The target was NE0719, a UPF0102 family protein from Pseudomonadota. Its binding site covered a helix, the loop following it and a neighboring patch of strands and loops, mixing hydrophobic and charged side chains.

Target sequence: MSSAGNKGSDAEQCAAAFLQQQKLTLLEKNYRCRFGEIDLIMREDDTVVFVEVRMRSSDRFGGAAASITAAKQSRLIRTARHYLAGHEGDFPCRFDAVLISGNRENEIEWIRNAFDES

The starting binder was an antibody Fv: VH: EVQLVESGGGLVQPGRSLRLSCAASGFALSKYKMHWVRQAPGKGLEWVSGIRGESDLAGYADSVKGRFIISRDNAKNSLHLQMNSLRVEDTALYYCAKEWTEEDDDDDGGTDFVFDVWGQGTTVTVSS VL: QSVLTQPPSVSGAPGQRVTISCTGSSSNVDLEDGVHWYQQLPGTAPKLLIYDYSKRRSGVPDRFSGSKSGTSASLAITGLQAEDEADYYCQSISLNRRRIVFGGGTRLTVL

Modelled complex:
Amino acid sequence: MSSAGNKGSDAEQCAAAFLQQQKLTLLEKNYRCRFGEIDLIMREDDTVVFVEVRMRSSDRFGGAAASITAAKQSRLIRTARHYLAGHEGDFPCRFDAVLISGNRENEIEWIRNAFDES
Amino acid sequence: EVQLVESGGGLVQPGRSLRLSCAASGFALSKYKMHWVRQAPGKGLEWVSGIRGESDLAGYADSVKGRFIISRDNAKNSLHLQMNSLRVEDTALYYCAKEWTEEDDDDDGGTDFVFDVWGQGTTVTVSS
Amino acid sequence: QSVLTQPPSVSGAPGQRVTISCTGSSSNVDLEDGVHWYQQLPGTAPKLLIYDYSKRRSGVPDRFSGSKSGTSASLAITGLQAEDEADYYCQSISLNRRRIVFGGGTRLTVL
């Protein structure tokens, strides 16, 4: 099996481990519903944190790499609400991003509140 | 094989407490999202509360928030509902329900929040 | 009042077709998150019939079918039989309130 097909999964595992070292608890990986998917779902205290993980080559370091399009934001928000319904409905939530540079292993940029639910 | 059995219902006075239990068999309760759904006499179904299998986090209907506490005991494979400050309006048949977990890509999504197994319910009557 | 509206009752003769509607009653219950249908025979617990608008649970006869059009979903029962006499509930979610919601229920009478 080619490891190239697992690079996204490796990045997600790396991001999860990093966030756990920052005292977040992993709730779920790769949550999917008809509206989209969320790479990592974490908990920090009473807040549910939805995390978009991006893996970049070394030549992709830029402000634009941290941006999540409005269309992607809308899908992430709807997917998050789908996850929360009926089980964690009263807890606050936020959306973070984790950027991992593939060519410079263990370079991690964690962007808290990458966008809001509005 | 897969079965849910509720217990703990009864007649209580307003303002008192009652604890419901739901014994699960044929599956590990910790792997599934679980719910309480109630039905007042002659009325429809009303979702009450839900909890994820391995999380302490839970959701509640507005009508019971702050008064009811859902919990689970994974060692005993049981779900519980602590009902405090009971009101006449809480009179109902209380069902334990298991949410279906989708594992097959052939489904187009939308299988979340589907209750595939229900118990027969336990009756709570709140009356002075 | 219920955020999912169903007719309180419907009736039909044996062999006929009946439909039961389920319509969102607020802007945050748009039925795009799935609609599921349950049958409750008298004195029994609800049973899942249809999930995700139109998919039949294993063991449910194909005379039960579901569909969605716009902001309304429907359960259709063809070849009506006496044992179909029951209460029927639709169910979806309210994303803005983050909760599971049921319709008010429809009593089917077989004449």

Residues are numbered sequentially along each chain, not by an antibody scheme. All structures and binding effects were computed, and none was checked by experiment.

The first candidate combined heavy-chain Ala58→Leu with light-chain Leu95→Trp and Ile100→Val, which were predicted to render it far less potent at binding than the starting design. Ala58 had shared a backbone hydrogen bond with target His87, Leu95 had rested against target Arg78 and Arg81, and Ile100 against target Gly86. No reliable binding mode emerged. The two larger side chains may have crowded the interface, but no change was tested alone. The starting design remained the template, the best design so far and the basis for the next candidate.

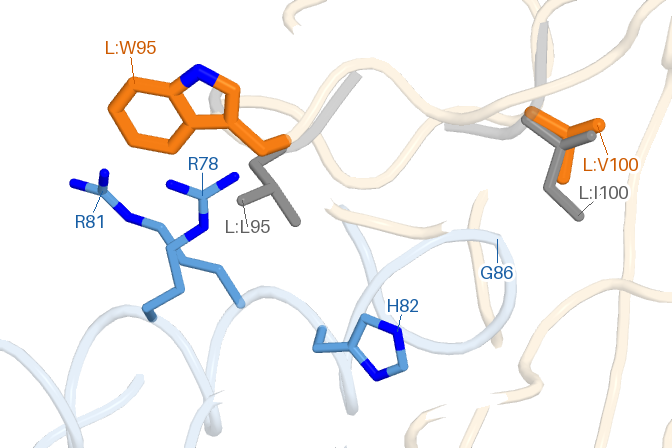
Light-chain Leu95→Trp and Ile100→Val are overlaid on the earlier pose, with old side chains gray, new ones orange and target Arg78, Arg81, His82 and Gly86 blue. Here and below, any dashes link polar atoms that lie close in one sampled model; the text goes by what most predictions agree on, which may be fewer bonds.

With heavy-chain Asp108→Glu in place, the binder underperformed the template in predicted binding. Asp108, in CDR-H3, had only grazed target Arg34, and the variant could not be placed with confidence. So faint a contact did not explain the cost of one extra methylene.

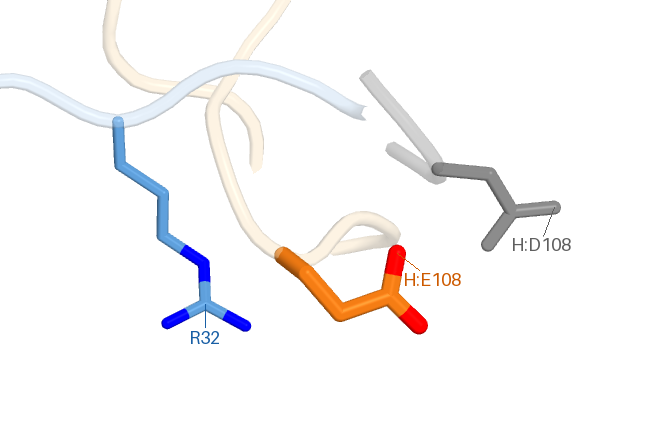
Heavy-chain Asp108→Glu is overlaid on the earlier pose near target Arg32.

The heavy-chain Leu57→Phe variant's modeled affinity rose above the template's. In CDR-H2, leucine had lain against target Arg43, Glu88 and Phe91; phenylalanine kept Arg43 and reached Leu27, Tyr83 and His87. The broad ring probably filled this partly hydrophobic surface better. Heavy-chain Tyr60 also gained a backbone hydrogen bond with target Gly86, while heavy-chain Lys65 lost its salt bridge to target Asp90. This candidate became the template.

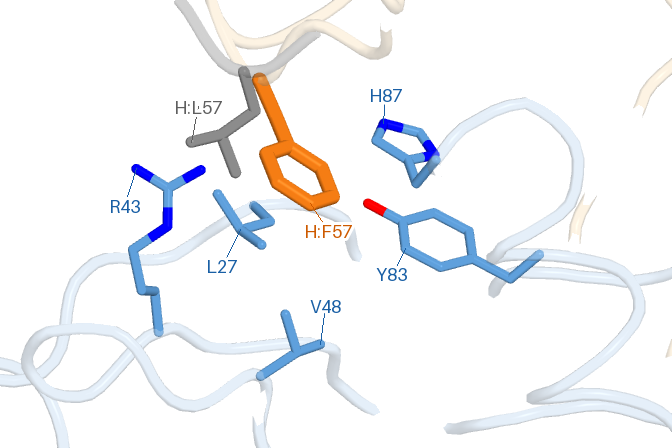
Heavy-chain Leu57→Phe is shown in the new pose with target Leu27, Arg43, Val48, Tyr83 and His87.

Carrying heavy-chain Gly59→Asn, the binder was expected to attach far less firmly. Gly59 had sat at the edge of contact with target Gly86 and His87, and the variant gave no dependable complex. Where two backbones run close, there may be little room for a side chain.

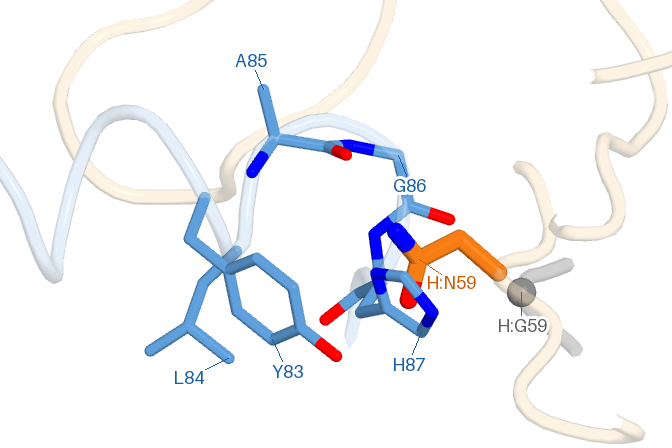
Heavy-chain Gly59→Asn is overlaid on the earlier pose beside target Tyr83 through His87.

Heavy-chain Gly109→Val with light-chain Arg98→Tyr and Arg99→His amounted to a large predicted downgrade, with no trustworthy placement. Gly109 had merely brushed target Arg34, but both CDR-L3 arginines had been engaged. Arg98 had lain along target Leu84, His87 and Phe91 while hydrogen-bonding to the loop's backbone, and Arg99 had formed a salt bridge with target Glu88. Losing them was a plausible cause, though the valine could not be excluded.

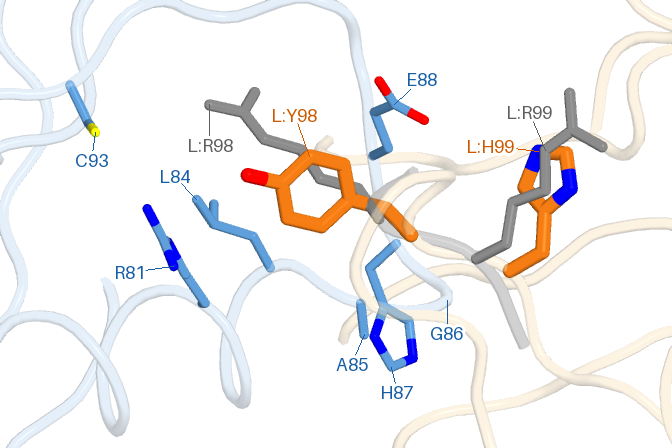
Light-chain Arg98→Tyr and Arg99→His appear with target Arg81, Leu84 through Glu88, and Cys93.

Heavy-chain Glu99→Gln, Asp108→Thr and Gly109→Tyr were predicted to make the binder more potent at binding than the template. Where glycine had offered almost nothing, Tyr109 spread across target Arg32, Cys33 and Arg34 and hydrogen-bonded to Arg32. Tyrosine suits arginine-rich surfaces, offering both a flat ring and a polar hydroxyl. Gln99 and Thr108 made no lasting contact, although their contributions could not be separated from the tyrosine's. All three CDR-H3 changes entered the template.

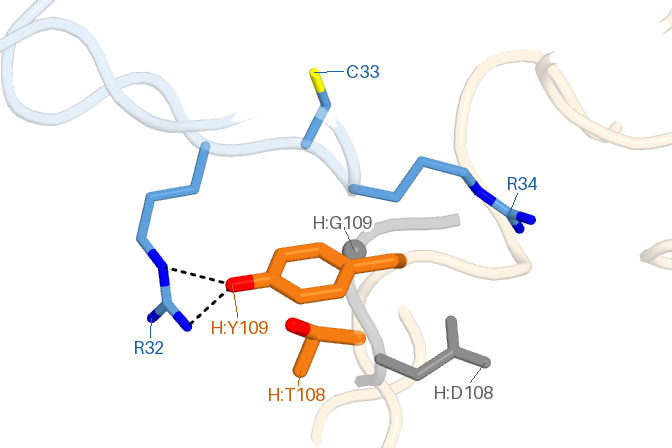
Heavy-chain Gly109→Tyr and Asp108→Thr appear with target Arg32, Cys33 and Arg34.

With light-chain Arg99→Lys in place, the binder roughly matched the template in computed binding. Both long, positive side chains leaned on target Glu88, which probably made them interchangeable here. Heavy-chain Phe57 lost contact with target Leu84 and Phe91 at no evident cost. The template kept its arginine.

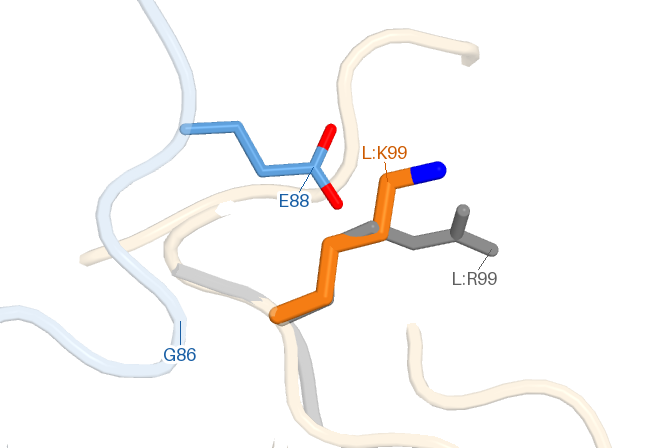
Light-chain Arg99→Lys appears with target Gly86 and Glu88.

For the candidate with heavy-chain Arg52→Pro and Phe57→Leu plus light-chain Arg97→Leu, predicted affinity sank far below the template's. Arg52 had formed a salt bridge with target Glu28 and touched Tyr83, whereas proline met only His87. Leucine at 57 lost the ring's contacts with target Leu27, Val48 and Leu84. Light-chain position 97 contributed little contact in either form, so the CDR-H2 changes seemed the likelier cause.

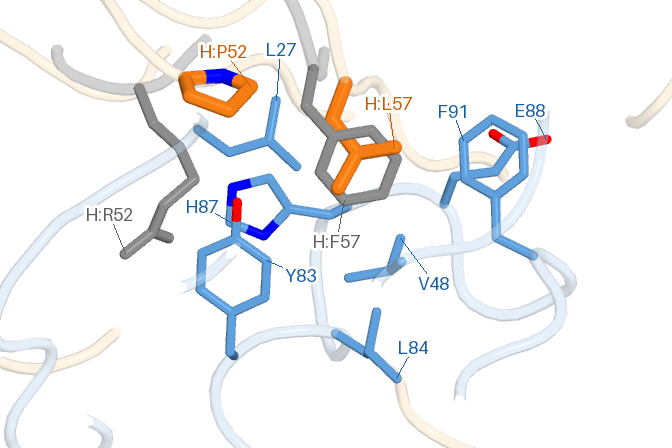
Heavy-chain Phe57→Leu and Arg52→Pro appear with target Leu27, Val48, Tyr83, Leu84, His87, Glu88 and Phe91.

Carrying heavy-chain Phe113→His and light-chain Arg57→Pro, the binder was modeled as attaching much less firmly. Phe113 had pressed against target His82 and Ala85; the more polar histidine instead met target Arg32 and the backbone of Cys33. The whole binder shifted, and heavy-chain Arg52 and Phe57 both left target Tyr83. Phe113 may therefore have anchored the orientation. Light-chain position 57 made no stable contact, though proline could have acted indirectly.

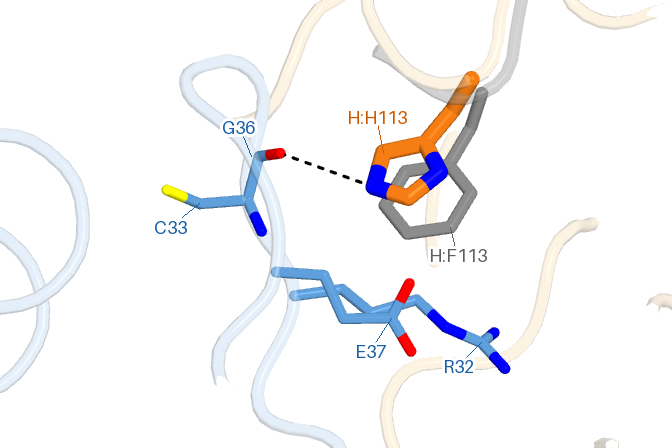
Heavy-chain Phe113→His is shown in the new pose with target Arg32, Cys33, Gly36 and Glu37.

Heavy-chain Ser55→Asp and Gly59→Ser with light-chain Asp52→Arg counted as a severe downgrade to predicted binding, leaving no convincing complex. Asp52, in CDR-L2, had paired with target Arg34, so reversing its charge probably turned attraction into repulsion. The other changes put a charge near hydrophobic target Leu27 and again added a side chain at position 59. Any of the three could have contributed.

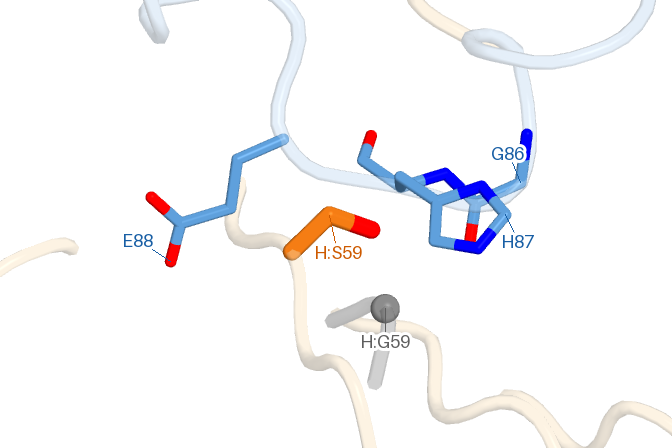
Heavy-chain Gly59→Ser appears with target Gly86, His87 and Glu88.

Heavy-chain Asp56→Trp with light-chain Arg97→His and Ile100→Thr rendered the binder far less potent at binding in the prediction. Asp56 had held no stable contact and Arg97 had only skimmed target Glu88, while Ile100 had covered target Ala85 and Gly86. A smaller, polar threonine might have weakened that packing, or the tryptophan might have been too bulky, but the variant's placement was too uncertain to tell.

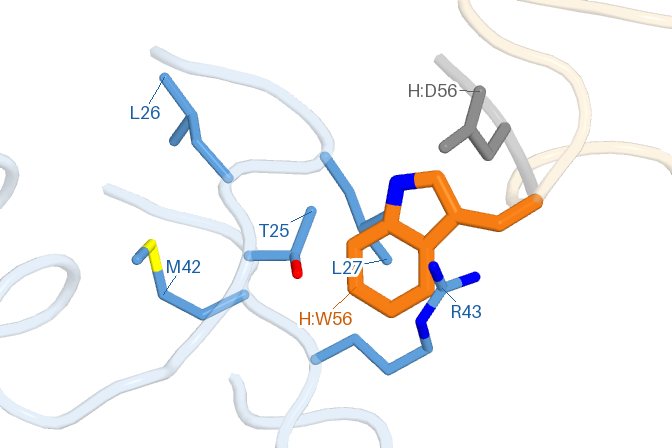
Heavy-chain Asp56→Trp is overlaid on the earlier pose near target Thr25, Leu26, Leu27, Met42 and Arg43.

With heavy-chain Phe57→Ile and light-chain Glu32→Asp and Arg99→Pro in place, the binder was predicted to underperform the template by a wide margin. Isoleucine retained only target Leu27 and His87 from the ring's broad footprint. The shorter Asp32 touched target Phe35 but lacked glutamate's salt bridge to Arg78, and Pro99 gave up target Glu88. New heavy-chain contacts with target His82 and His87 apparently did not compensate.

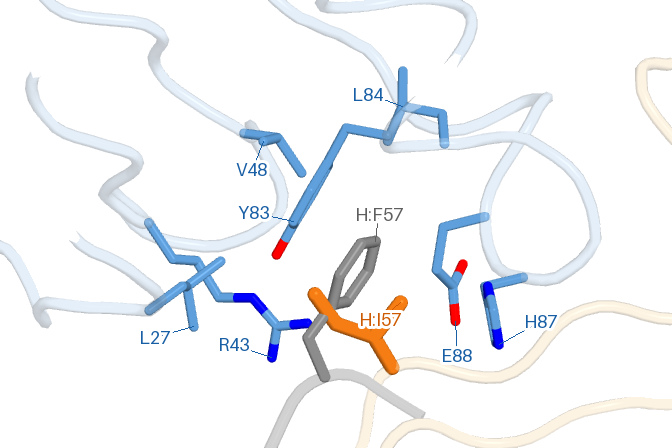
Heavy-chain Phe57→Ile appears with target Leu27, Arg43, Val48, Tyr83, Leu84, His87 and Glu88.

For the candidate pairing heavy-chain Thr101→Asp with light-chain Asp33→Ala, computed affinity climbed above the template's. Neither residue at 101 held a target contact, and alanine in CDR-L1 rested on target Phe35 as aspartate had. A methyl group may suit that aromatic neighbor better than a carboxylate, but the contacts did not explain the gain; heavy-chain Glu54 even moved near the like-charged target Glu28. Both changes were carried into the template.

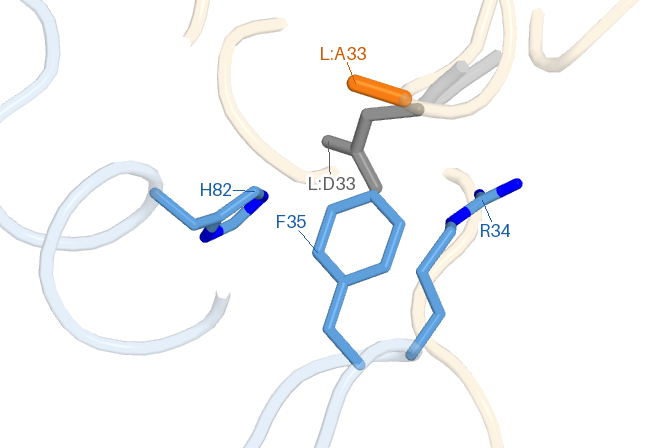
Light-chain Asp33→Ala appears with target Arg34, Phe35 and His82.

Carrying light-chain Tyr53→Asn, the binder was expected to attach about as firmly as the template. This CDR-L2 tyrosine had scarcely reached target Arg34, and asparagine made no persistent contact, so there was probably little to lose. The change was not kept.

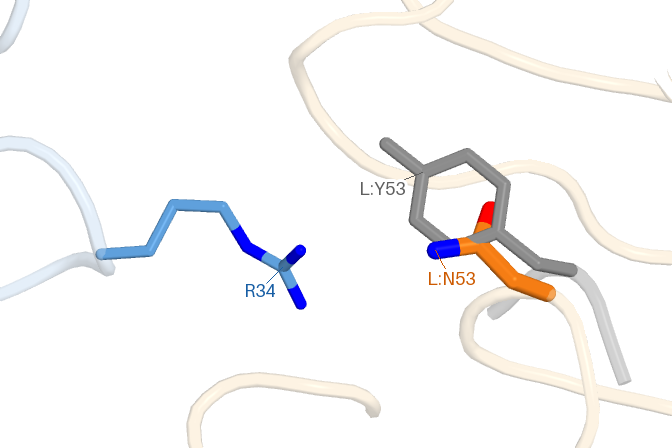
Light-chain Tyr53→Asn appears with target Arg34.

Heavy-chain Asp106→Gly came out as an essentially neutral change for modeled binding. Aspartate had formed a salt bridge with target Arg32, and glycine offered nothing in its place. Surface salt bridges often yield little because water competes for both charges, which may have applied here. The template retained Asp106.

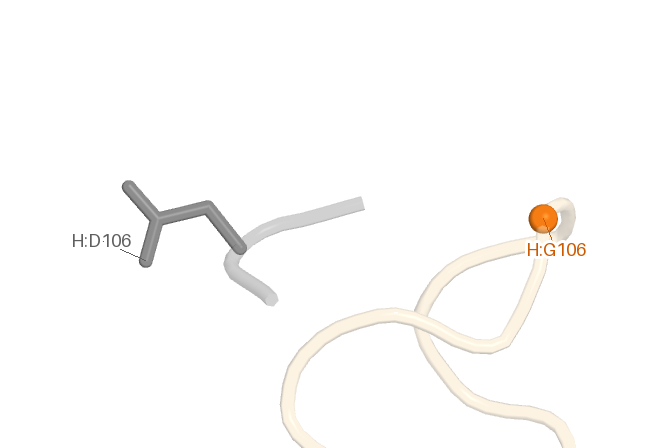
Heavy-chain Asp106→Gly is shown in the new pose, with no target residue near enough to draw.

Heavy-chain Phe113→His with light-chain Arg99→Lys was predicted to leave the binder far less potent at binding than the template, and no credible binding mode was found. Phe113 had sat against target His82 and Ala85, and Arg99 had paired with target Glu88. Because the lysine alone had been neutral on an earlier template, and His113 had already featured in a large loss, suspicion fell mainly on the histidine.

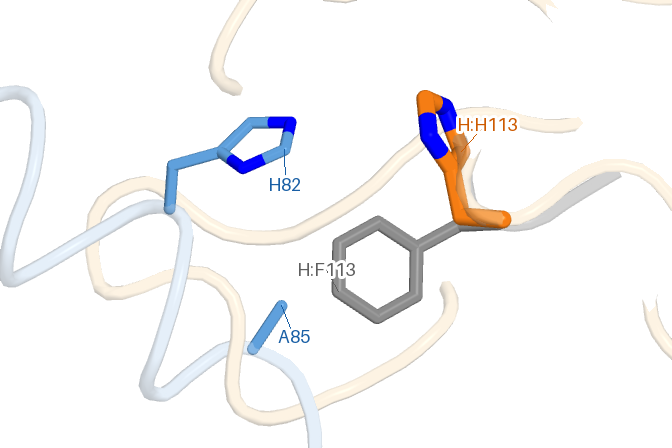
Heavy-chain Phe113→His is overlaid on the earlier pose with target His82 and Ala85.

The best design overall carried heavy-chain Leu57→Phe, Glu99→Gln, Thr101→Asp, Asp108→Thr and Gly109→Tyr, together with light-chain Asp33→Ala. Its predicted binding was far better than the starting design's, and its interface was modeled with moderate confidence.

Final sequence: VH: EVQLVESGGGLVQPGRSLRLSCAASGFALSKYKMHWVRQAPGKGLEWVSGIRGESDFAGYADSVKGRFIISRDNAKNSLHLQMNSLRVEDTALYYCAKQWDEEDDDDTYGTDFVFDVWGQGTTVTVSS VL: QSVLTQPPSVSGAPGQRVTISCTGSSSNVDLEAGVHWYQQLPGTAPKLLIYDYSKRRSGVPDRFSGSKSGTSASLAITGLQAEDEADYYCQSISLNRRRIVFGGGTRLTVL

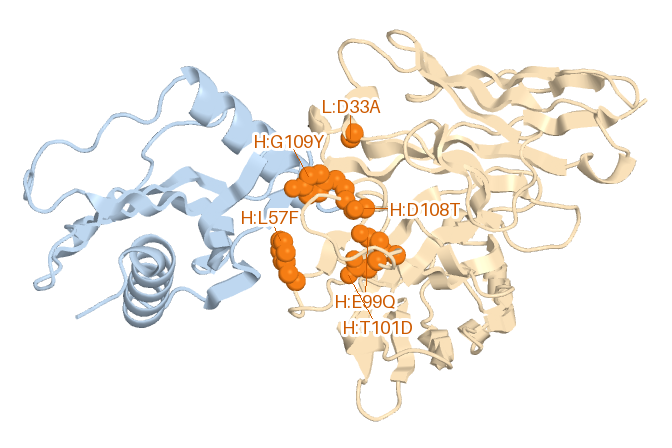
The final complex shows the target in pale blue and the binder in pale orange, with side chains that differ from the start as orange spheres.

Against this target, the predictions favored aromatic side chains at three heavy-chain positions. The clearest was Phe57, spanning target Leu27, Val48, Tyr83, Leu84 and His87. Support for Phe113 on target His82 and Ala85, and for Tyr109 across target Arg32 to Arg34, came from combined changes. Heavy-chain Tyr60 and light-chain Arg98 held the target's Gly86 loop through backbone hydrogen bonds, with glycine preferred at heavy-chain 59 and hydrophobic light-chain Leu95 and Ile100 nearby.

The favored design also matched charges: heavy-chain Arg52 with target Glu28, light-chain Glu32 and Asp52 with target Arg78 and Arg34, and a positive residue at light-chain 99 with target Glu88. Heavy-chain 106 and light-chain 53 tolerated smaller residues. The predictions argued against leucine or isoleucine at heavy-chain 57, a side chain at 59, glutamate at 108 and histidine at 113, and, less certainly, against disturbing those charge pairs or the CDR-L3 packing.